# Designing a minibinder for a Dinghuibacter dehydratase

The target is 3-hydroxyacyl-[acyl-carrier-protein] dehydratase from Dinghuibacter.

Target sequence: MTLMDDFYRVSAHQLTDGLLQATLVFDPAHRIFEGHFPGQPVVPGVCMMQIVKELVEKYVLGTPTRLTHADAAKFLRMIDPRETASVEAEVRHENGKVVARLYSGDTVYFKYTATFKTR

Starting binder: NPEEFSGEELIFLSYVYGAAQLFMDKEEAREYVEDLDEMLKENLTEEDRKRVEEVKKKLEEVLSQ

The two are predicted to dock like this:
Amino acid sequence: MTLMDDFYRVSAHQLTDGLLQATLVFDPAHRIFEGHFPGQPVVPGVCMMQIVKELVEKYVLGTPTRLTHADAAKFLRMIDPRETASVEAEVRHENGKVVARLYSGDTVYFKYTATFKTR
Amino acid sequence: NPEEFSGEELIFLSYVYGAAQLFMDKEEAREYVEDLDEMLKENLTEEDRKRVEEVKKKLEEVLSQ
Repeated sequence: MTLMDDFYRVSAHQLTDGLLQATLVFDPAHRIFEGHFPGQPVVPGVCMMQIVKELVEKYVLGTPTRLTHADAAKFLRMIDPRETASVEAEVRHENGKVVARLYSGDTVYFKYTATFKTR
Repeated sequence: NPEEFSGEELIFLSYVYGAAQLFMDKEEAREYVEDLDEMLKENLTEEDRKRVEEVKKKLEEVLSQ
């Protein structure tokens, strides 16, 4: 199951020395926002975790993965796609460990440290 | 004596539950059922066993669609 090219799209990306930088554009009309929440759309935390997984799969490893360990997930600010249609993702991968953040300018929305194994 | 789940296991279970609710497909759900079944073989507290069983129930809902 993939949120990429459905819930969000990647409009730009660059991978340099294990550091992925990507621009994400949300679809504010997506059905997930109807349940989260009527009258005030918010990107769900589980979707932010899933986005990081999908970026690693597509742009870093080139193969499907599974989350095996989540060291930390910090949900620092809500993302309302009507106000913030696009965010930047910074994802570092070393030896199966991923350190990621989602941000826009000076605002950090999400910080995540996790381990993914290839399927 | 059983050990309580750490924050890390709780984050993992929260992810699996939310993913099952919103976007997980059957192939992924089958794989996570196997992971949860391995967790259930451990000496868990009653609360943590209940948490795992609740997530497994959500995965089974995905599988029955």

Every structure and outcome here is a computer prediction, not a laboratory measurement.

## The two helices and their connecting loop

Q: In the binder's first helix, Tyr15 packs against target Val46, Met49, Gln50 and Leu67 and hydrogen-bonds to Gln50. What does Tyr15→Met do?

A: It is predicted to weaken binding greatly, leaving no reliable placement on the target. Methionine is hydrophobic, but probably cannot stand in for a broad ring tipped with a hydroxyl.

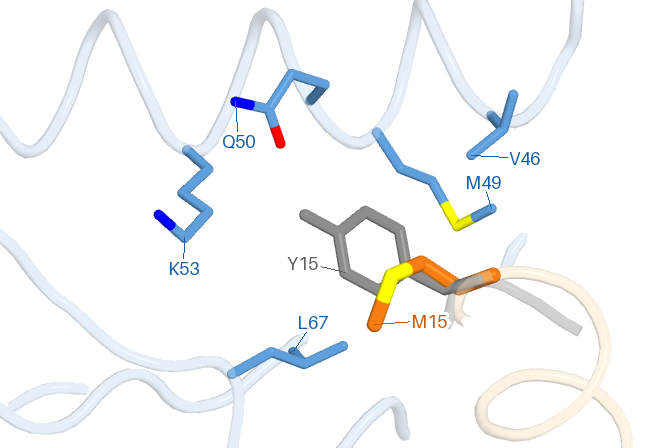
Tyr15→Met near target Val46, Met49, Gln50 and Leu67, with the old side chain gray, the new one orange and target residues blue. Here and below, any dashes link polar atoms that lie close in one sampled model; the discussion ignores those that don't recur across predictions.

Q: Binder Leu22, late in the first helix, rests on target His36 and Pro44, while Tyr32, in the second, grazes target Arg66 and Leu67. How does Leu22→Gln + Tyr32→Ile fare?

A: Predicted binding is far weaker, and the arrangement becomes uncertain. Polar glutamine may suit Leu22's patch poorly, though either replacement could be responsible.

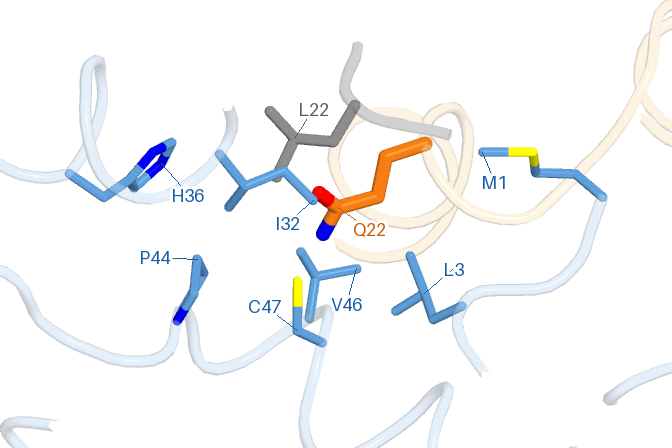
Leu22→Gln near target His36 and Pro44.

Q: In the first helix, Glu8 hydrogen-bonds to target His69 and lies against Ala70 and the like-charged Asp71. The binder's loop residue Met24 brushes target Met1. What about Glu8→Gln + Met24→Arg?

A: This candidate is predicted to weaken binding sharply and has no dependable fit. Removing a repulsive charge ought to help, so the old contacts offer little explanation.

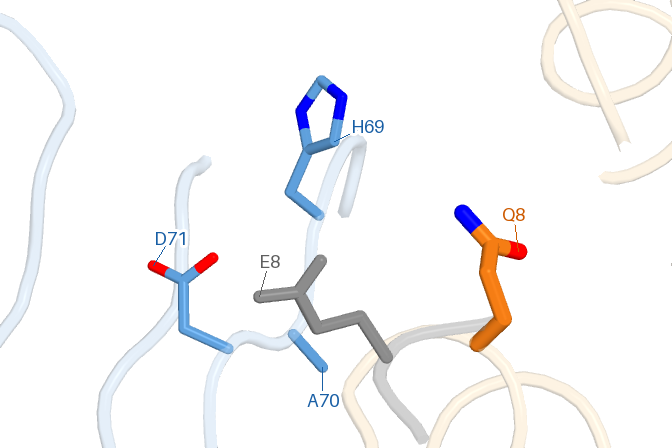
Glu8→Gln near target His69, Ala70 and Asp71.

Q: Glu38, in the second helix, makes no lasting contact with the target. Does Glu38→Lys matter?

A: It is predicted to strengthen binding, and the candidate becomes the current lead. Lys38 makes no lasting contact either, so any benefit is presumably indirect, perhaps from easing the acidic binder's charge imbalance.

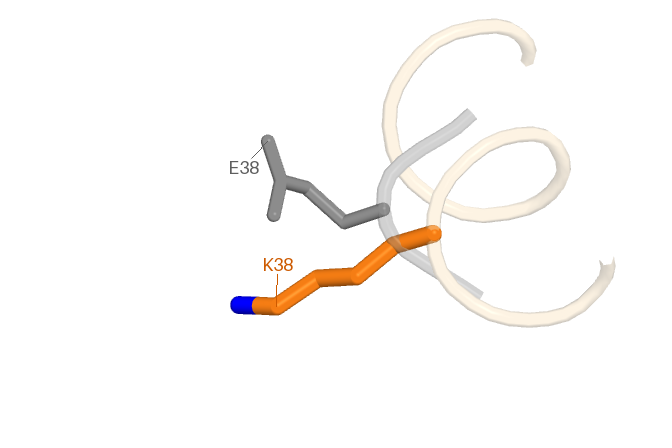
Glu38→Lys, with no target residue near enough to draw.

Q: Glu8 still meets target His69, Ala70 and Asp71, and Glu31, in the second helix, forms salt bridges with target Arg66 and Arg119. What follows from Glu8→Met + Glu31→Asp?

A: Weaker binding is predicted. Met8 only packs on Asp71, and the shorter Asp31 reaches Arg119 alone. Losing polar contacts at either site could account for the drop.

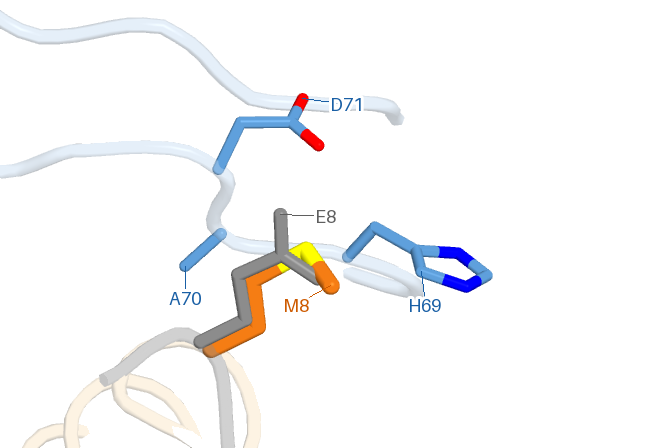
Glu8→Met near target His69, Ala70 and Asp71.

Q: The binder's loop residue Phe23 nestles against target Leu3, Val46 and Gln50. Tyr32 now packs on target Arg66 and hydrogen-bonds to the Leu67 backbone. How does Phe23→Tyr + Tyr32→Gln compare?

A: The pair is predicted to weaken binding severely, with no trustworthy pose. The added hydroxyl may fit poorly among greasy neighbors, or Tyr32's contacts may be missed.

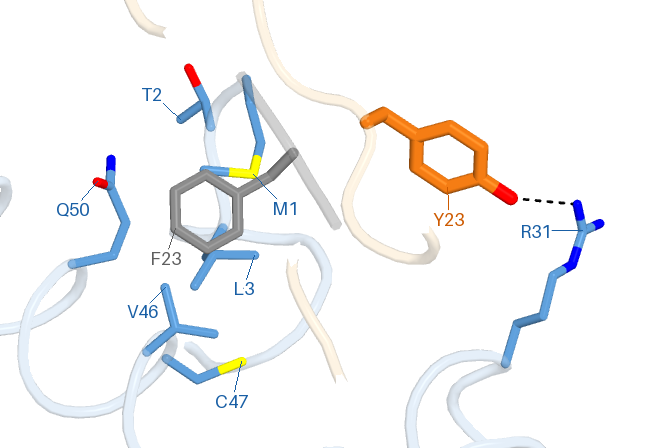
Phe23→Tyr near target Leu3, Val46 and Gln50.

Q: Along the first helix, Ile11 covers target Ala70, Ala72 and Ala73, and Ala19 lightly touches target Val46. What does Ile11→Phe + Ala19→Ser bring?

A: A large loss of predicted binding. Phe11 merely skims Ala70 and Ser19 still brushes Val46, although Phe23 picks up target Cys47. The ring may be too bulky for the alanine patch, but serine could contribute too.

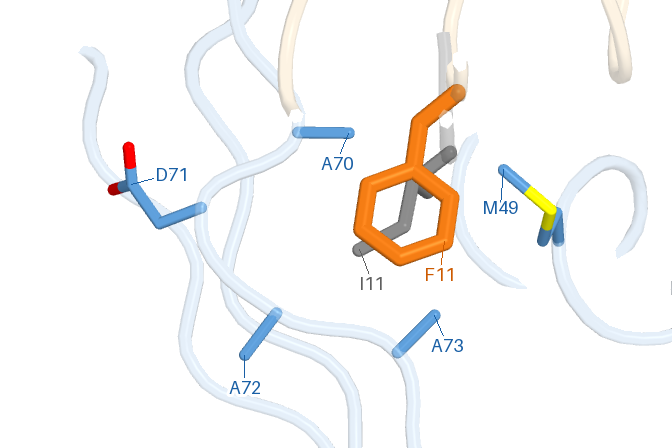
Ile11→Phe near target Ala70, Ala72 and Ala73.

## The second helix and the target's basic edge

Q: With Tyr32 lying on target Arg66 and bonded to the Leu67 backbone, what does Tyr32→Leu do alone?

A: It is predicted to weaken binding greatly, and no convincing complex emerges. Leucine cannot make that side-chain hydrogen bond, which may matter in the current lead.

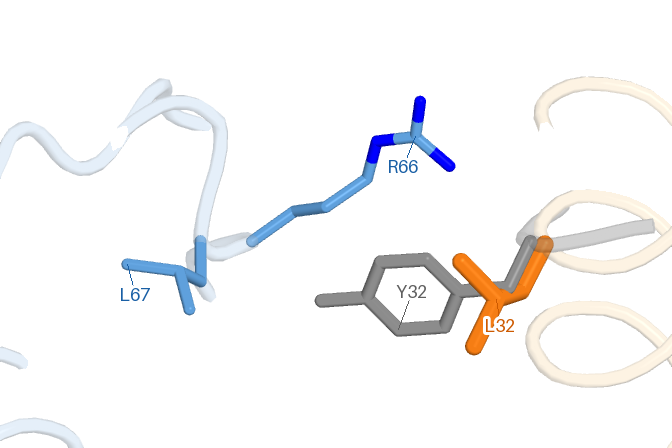
Tyr32→Leu near target Arg66 and Leu67.

Q: How does Tyr32→Arg fare at that same contact with target Arg66 and Leu67?

A: Predicted binding again falls steeply, without a settled position. Arginine can donate hydrogen bonds, but its positive charge would probably repel Arg66.

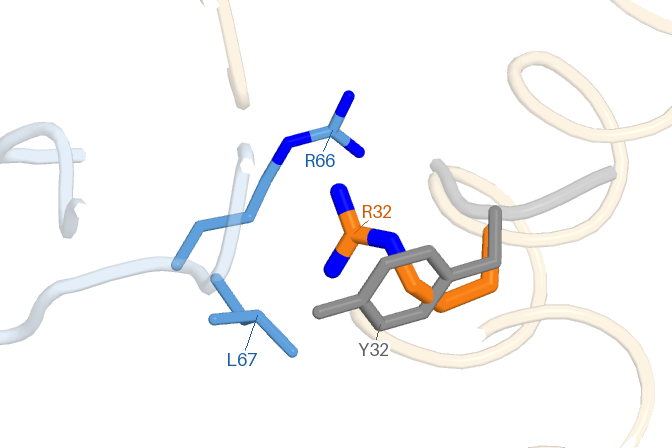
Tyr32→Arg near target Arg66 and Leu67.

Q: Early in the second helix, Glu27 grazes target Arg119 and Glu28 forms a salt bridge with target Lys53. What comes of Glu27→Arg + Glu28→Tyr?

A: Together they are predicted to weaken binding markedly, leaving the docking uncertain. Removing two acids and adding a base likely suits this positive surface poorly.

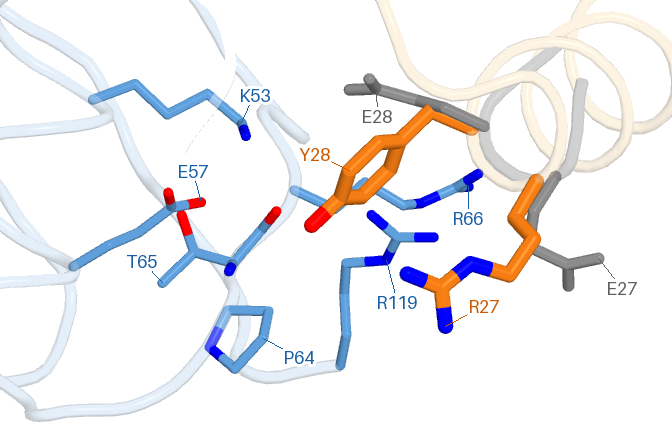
Glu27→Arg + Glu28→Tyr near target Lys53, Arg66 and Arg119.

Q: Glu28 pairs with target Lys53, and Tyr32 contacts target Arg66 and Leu67. What about Glu28→Leu + Tyr32→Asp?

A: Much weaker binding is predicted, with no reliable pose. Leucine cannot keep the salt bridge, a plausible cause, but the two effects are not separated.

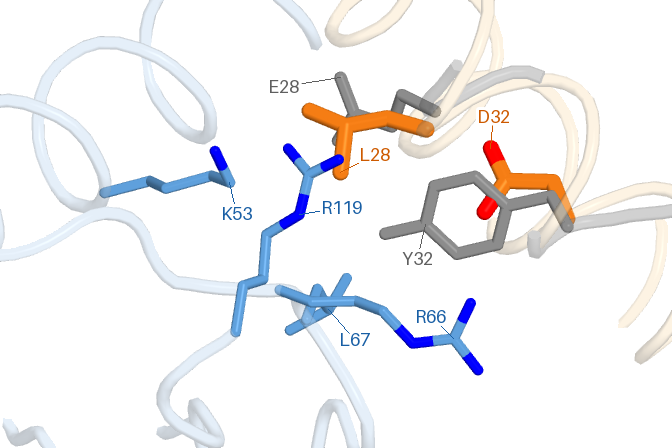
Glu28→Leu + Tyr32→Asp near target Lys53, Arg66 and Leu67.

## Contacts along the target's strands and neighboring pocket

Q: Glu8 sits against target His69, Ala70 and Asp71, while Glu28 bridges to target Lys53. How does Glu8→Asp + Glu28→Gln do?

A: Though conservative, the pair is predicted to weaken binding greatly, and placement is unclear. Asp8 would keep a negative charge near Asp71 and Gln28 would give one up near Lys53; both may hurt.

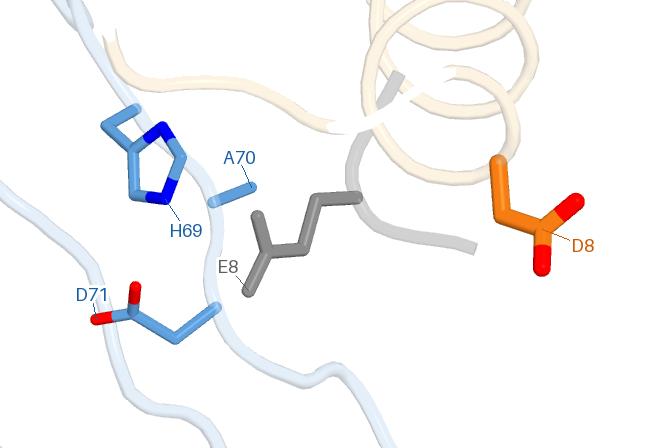
Glu8→Asp near target His69, Ala70 and Asp71.

Q: Glu8 bonds to target His69 beside acidic Asp71, and the binder's loop residue Asp25 has no steady partner in the current lead. What does Glu8→Ser + Asp25→Pro do?

A: This candidate is predicted to strengthen binding and takes over as the current lead. Ser8 hydrogen-bonds to the target's Ala70 backbone, Pro25 brushes target Thr2, and Glu28 gains a salt bridge with target Arg119. Serine may relieve repulsion and proline may stiffen the loop, but neither is tested alone.

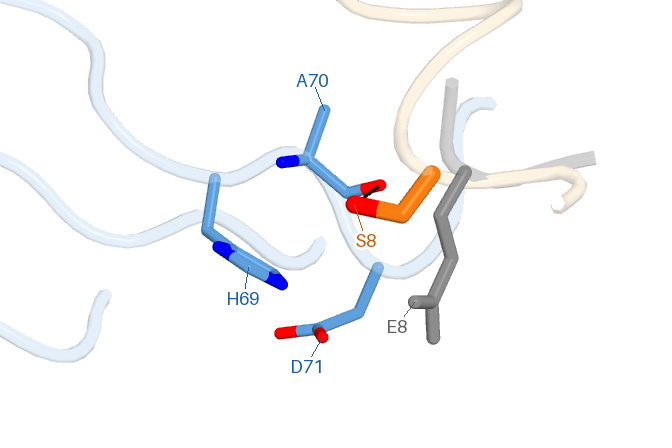
Glu8→Ser near target His69, Ala70 and Asp71.

Q: Phe23 now packs among target Thr2, Leu3, Val46, Cys47 and Gln50, and Glu31 pairs with target Arg119. What is the effect of Phe23→Tyr + Glu31→Ser?

A: Predicted binding drops a long way. Tyr23 touches only target Met1, Ser31 rests on target Arg66 without a salt bridge, and Leu22 loses target His36 and Pro44, although Tyr15 gains packing on Gln50. The hydroxyl may dislodge the loop, with the lost charge possibly adding to the damage.

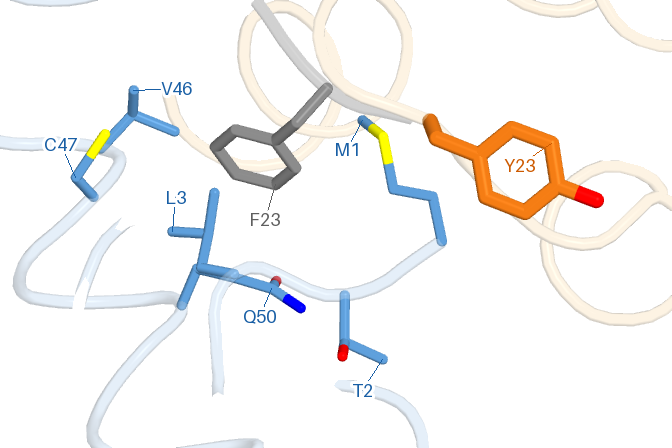
Phe23→Tyr near target Met1, Leu3, Val46 and Gln50.

Q: In the current lead, Tyr32 packs on target Arg66 without the backbone hydrogen bond. What does Tyr32→Asp do alone?

A: Predicted binding is about the same, and tyrosine stays. Asp32 forms a salt bridge with Arg66, which seems to compensate for the ring. This hints that Glu28→Leu drove the earlier loss, though that candidate came from a different lead.

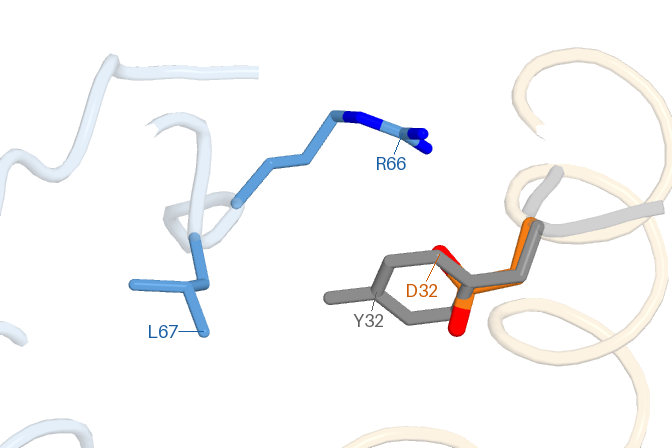
Tyr32→Asp near target Arg66 and Leu67.

Q: Leu22 lies on target His36 and Pro44. How does Leu22→Met compare?

A: It leaves predicted binding essentially unchanged and is not kept. Met22 holds both contacts and adds target Ile32, suggesting that a similar hydrophobic side chain serves equally well.

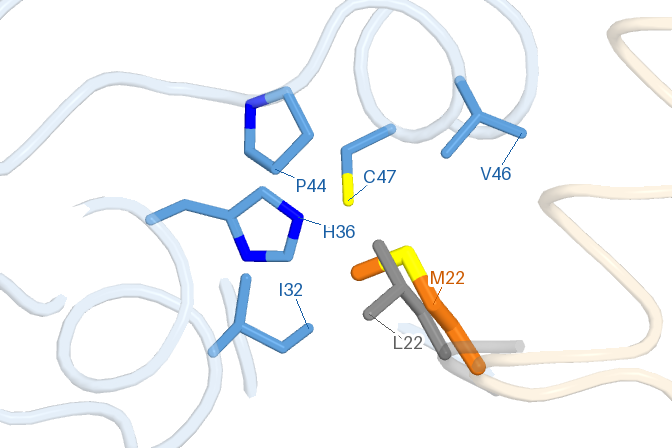
Leu22→Met near target Ile32, His36 and Pro44.

Q: Tyr15 packs on target Val46, Met49 and Leu67 and bonds to Gln50, while Glu31 pairs with target Arg119. What about Tyr15→Glu + Glu31→Gln?

A: These replacements are predicted to weaken binding drastically, with no credible fit. Burying a charge in a hydrophobic patch is probably costly, and glutamine also forfeits a salt bridge.

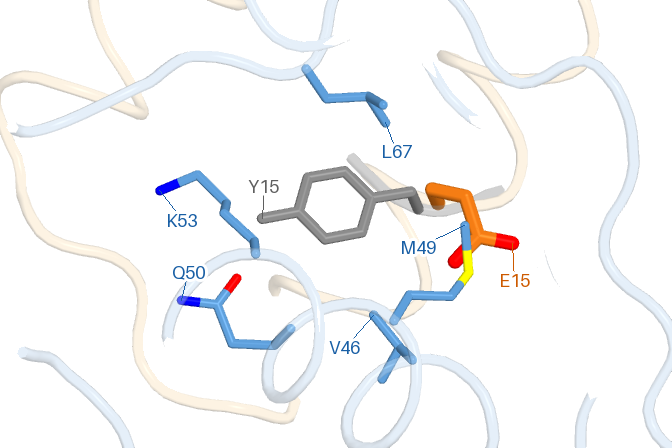
Tyr15→Glu near target Val46, Met49, Gln50 and Leu67.

Q: Tyr15 has those same contacts, and Glu28 bridges to target Lys53 and Arg119. How does Tyr15→Phe + Glu28→Ile fare?

A: Far weaker binding is predicted, and the pose is unresolved. The ring survives, but the bond to Gln50 and both salt bridges become impossible, so the hydroxyl's own worth remains unknown.

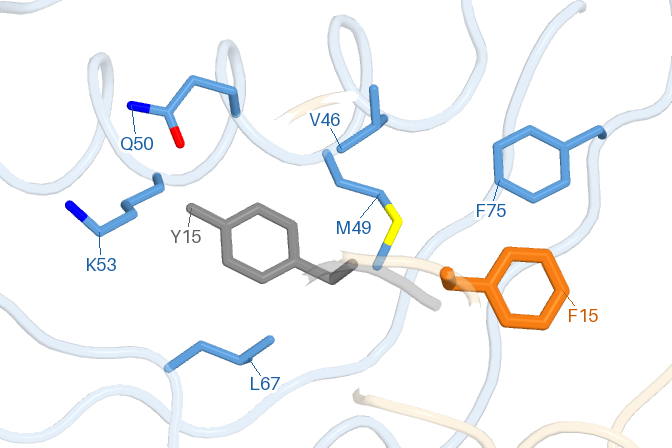
Tyr15→Phe near target Val46, Met49, Gln50 and Leu67.

Q: Phe5, in the binder's opening loop, has no steady target contact, and Phe12, in the first helix, packs on target Leu67. What does Phe5→Leu + Phe12→Val do?

A: The pair is predicted to strengthen binding and becomes the current lead. Leu5 still has no steady partner, while Val12 packs on target Leu67 and His69. Ile11 loses target Ala73, and Glu28 loses target Arg119. Smaller valine may seat the helix better, though Leu5 could share the credit.

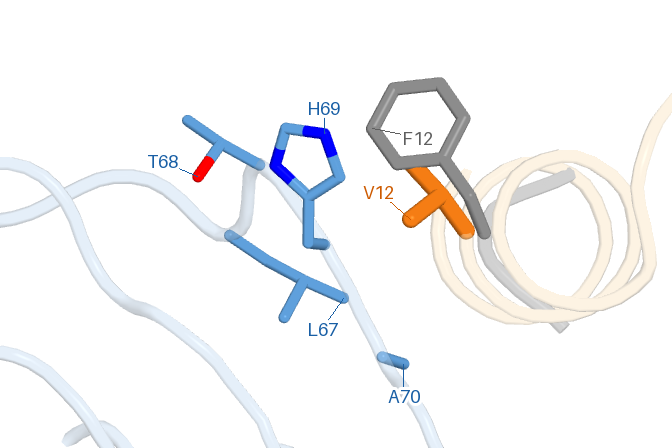
Phe12→Val near target Leu67 and His69.

## What the target wants

The best design carries Phe5→Leu + Glu8→Ser + Phe12→Val + Asp25→Pro + Glu38→Lys. It is predicted to bind far more strongly than the starting binder, through a confidently modelled interface.

Final binder: NPEELSGSELIVLSYVYGAAQLFMPKEEAREYVEDLDKMLKENLTEEDRKRVEEVKKKLEEVLSQ

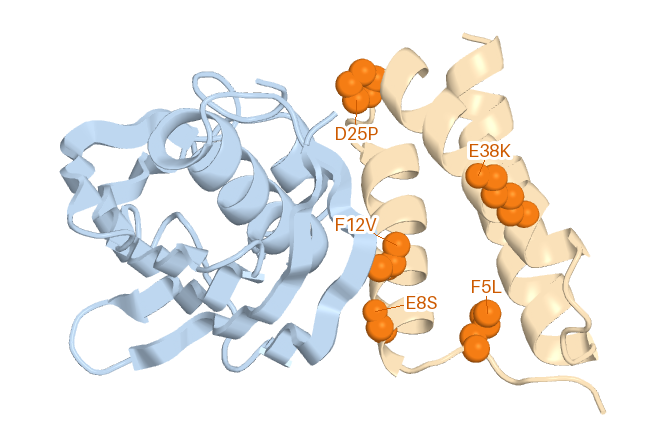
The final complex, with the target pale blue, the binder pale orange and side chains that differ from the start as orange spheres.

The predictions favor a hydrophobic center: binder Tyr15 over target Val46, Met49 and Leu67, with its hydroxyl reaching Gln50; Phe23 against target Leu3 and Val46; and leucine or methionine at binder position 22 against target His36 and Pro44. Along the target strand from Leu67 to Ala72, they favor modest side chains, namely binder Ser8, Ile11 and Val12, although the evidence comes from paired replacements.

The target's Lys53, Arg119 and Arg66 are matched by binder Glu28, Glu31 and Asp35, the last never varied. Binder position 32 takes tyrosine or, in the later lead, aspartate. The predictions argue against leucine or arginine there and against replacing Tyr15. Less certainly, they disfavor tyrosine at 23, a bulky ring at 11 and removing the acids that face the target's basic edge.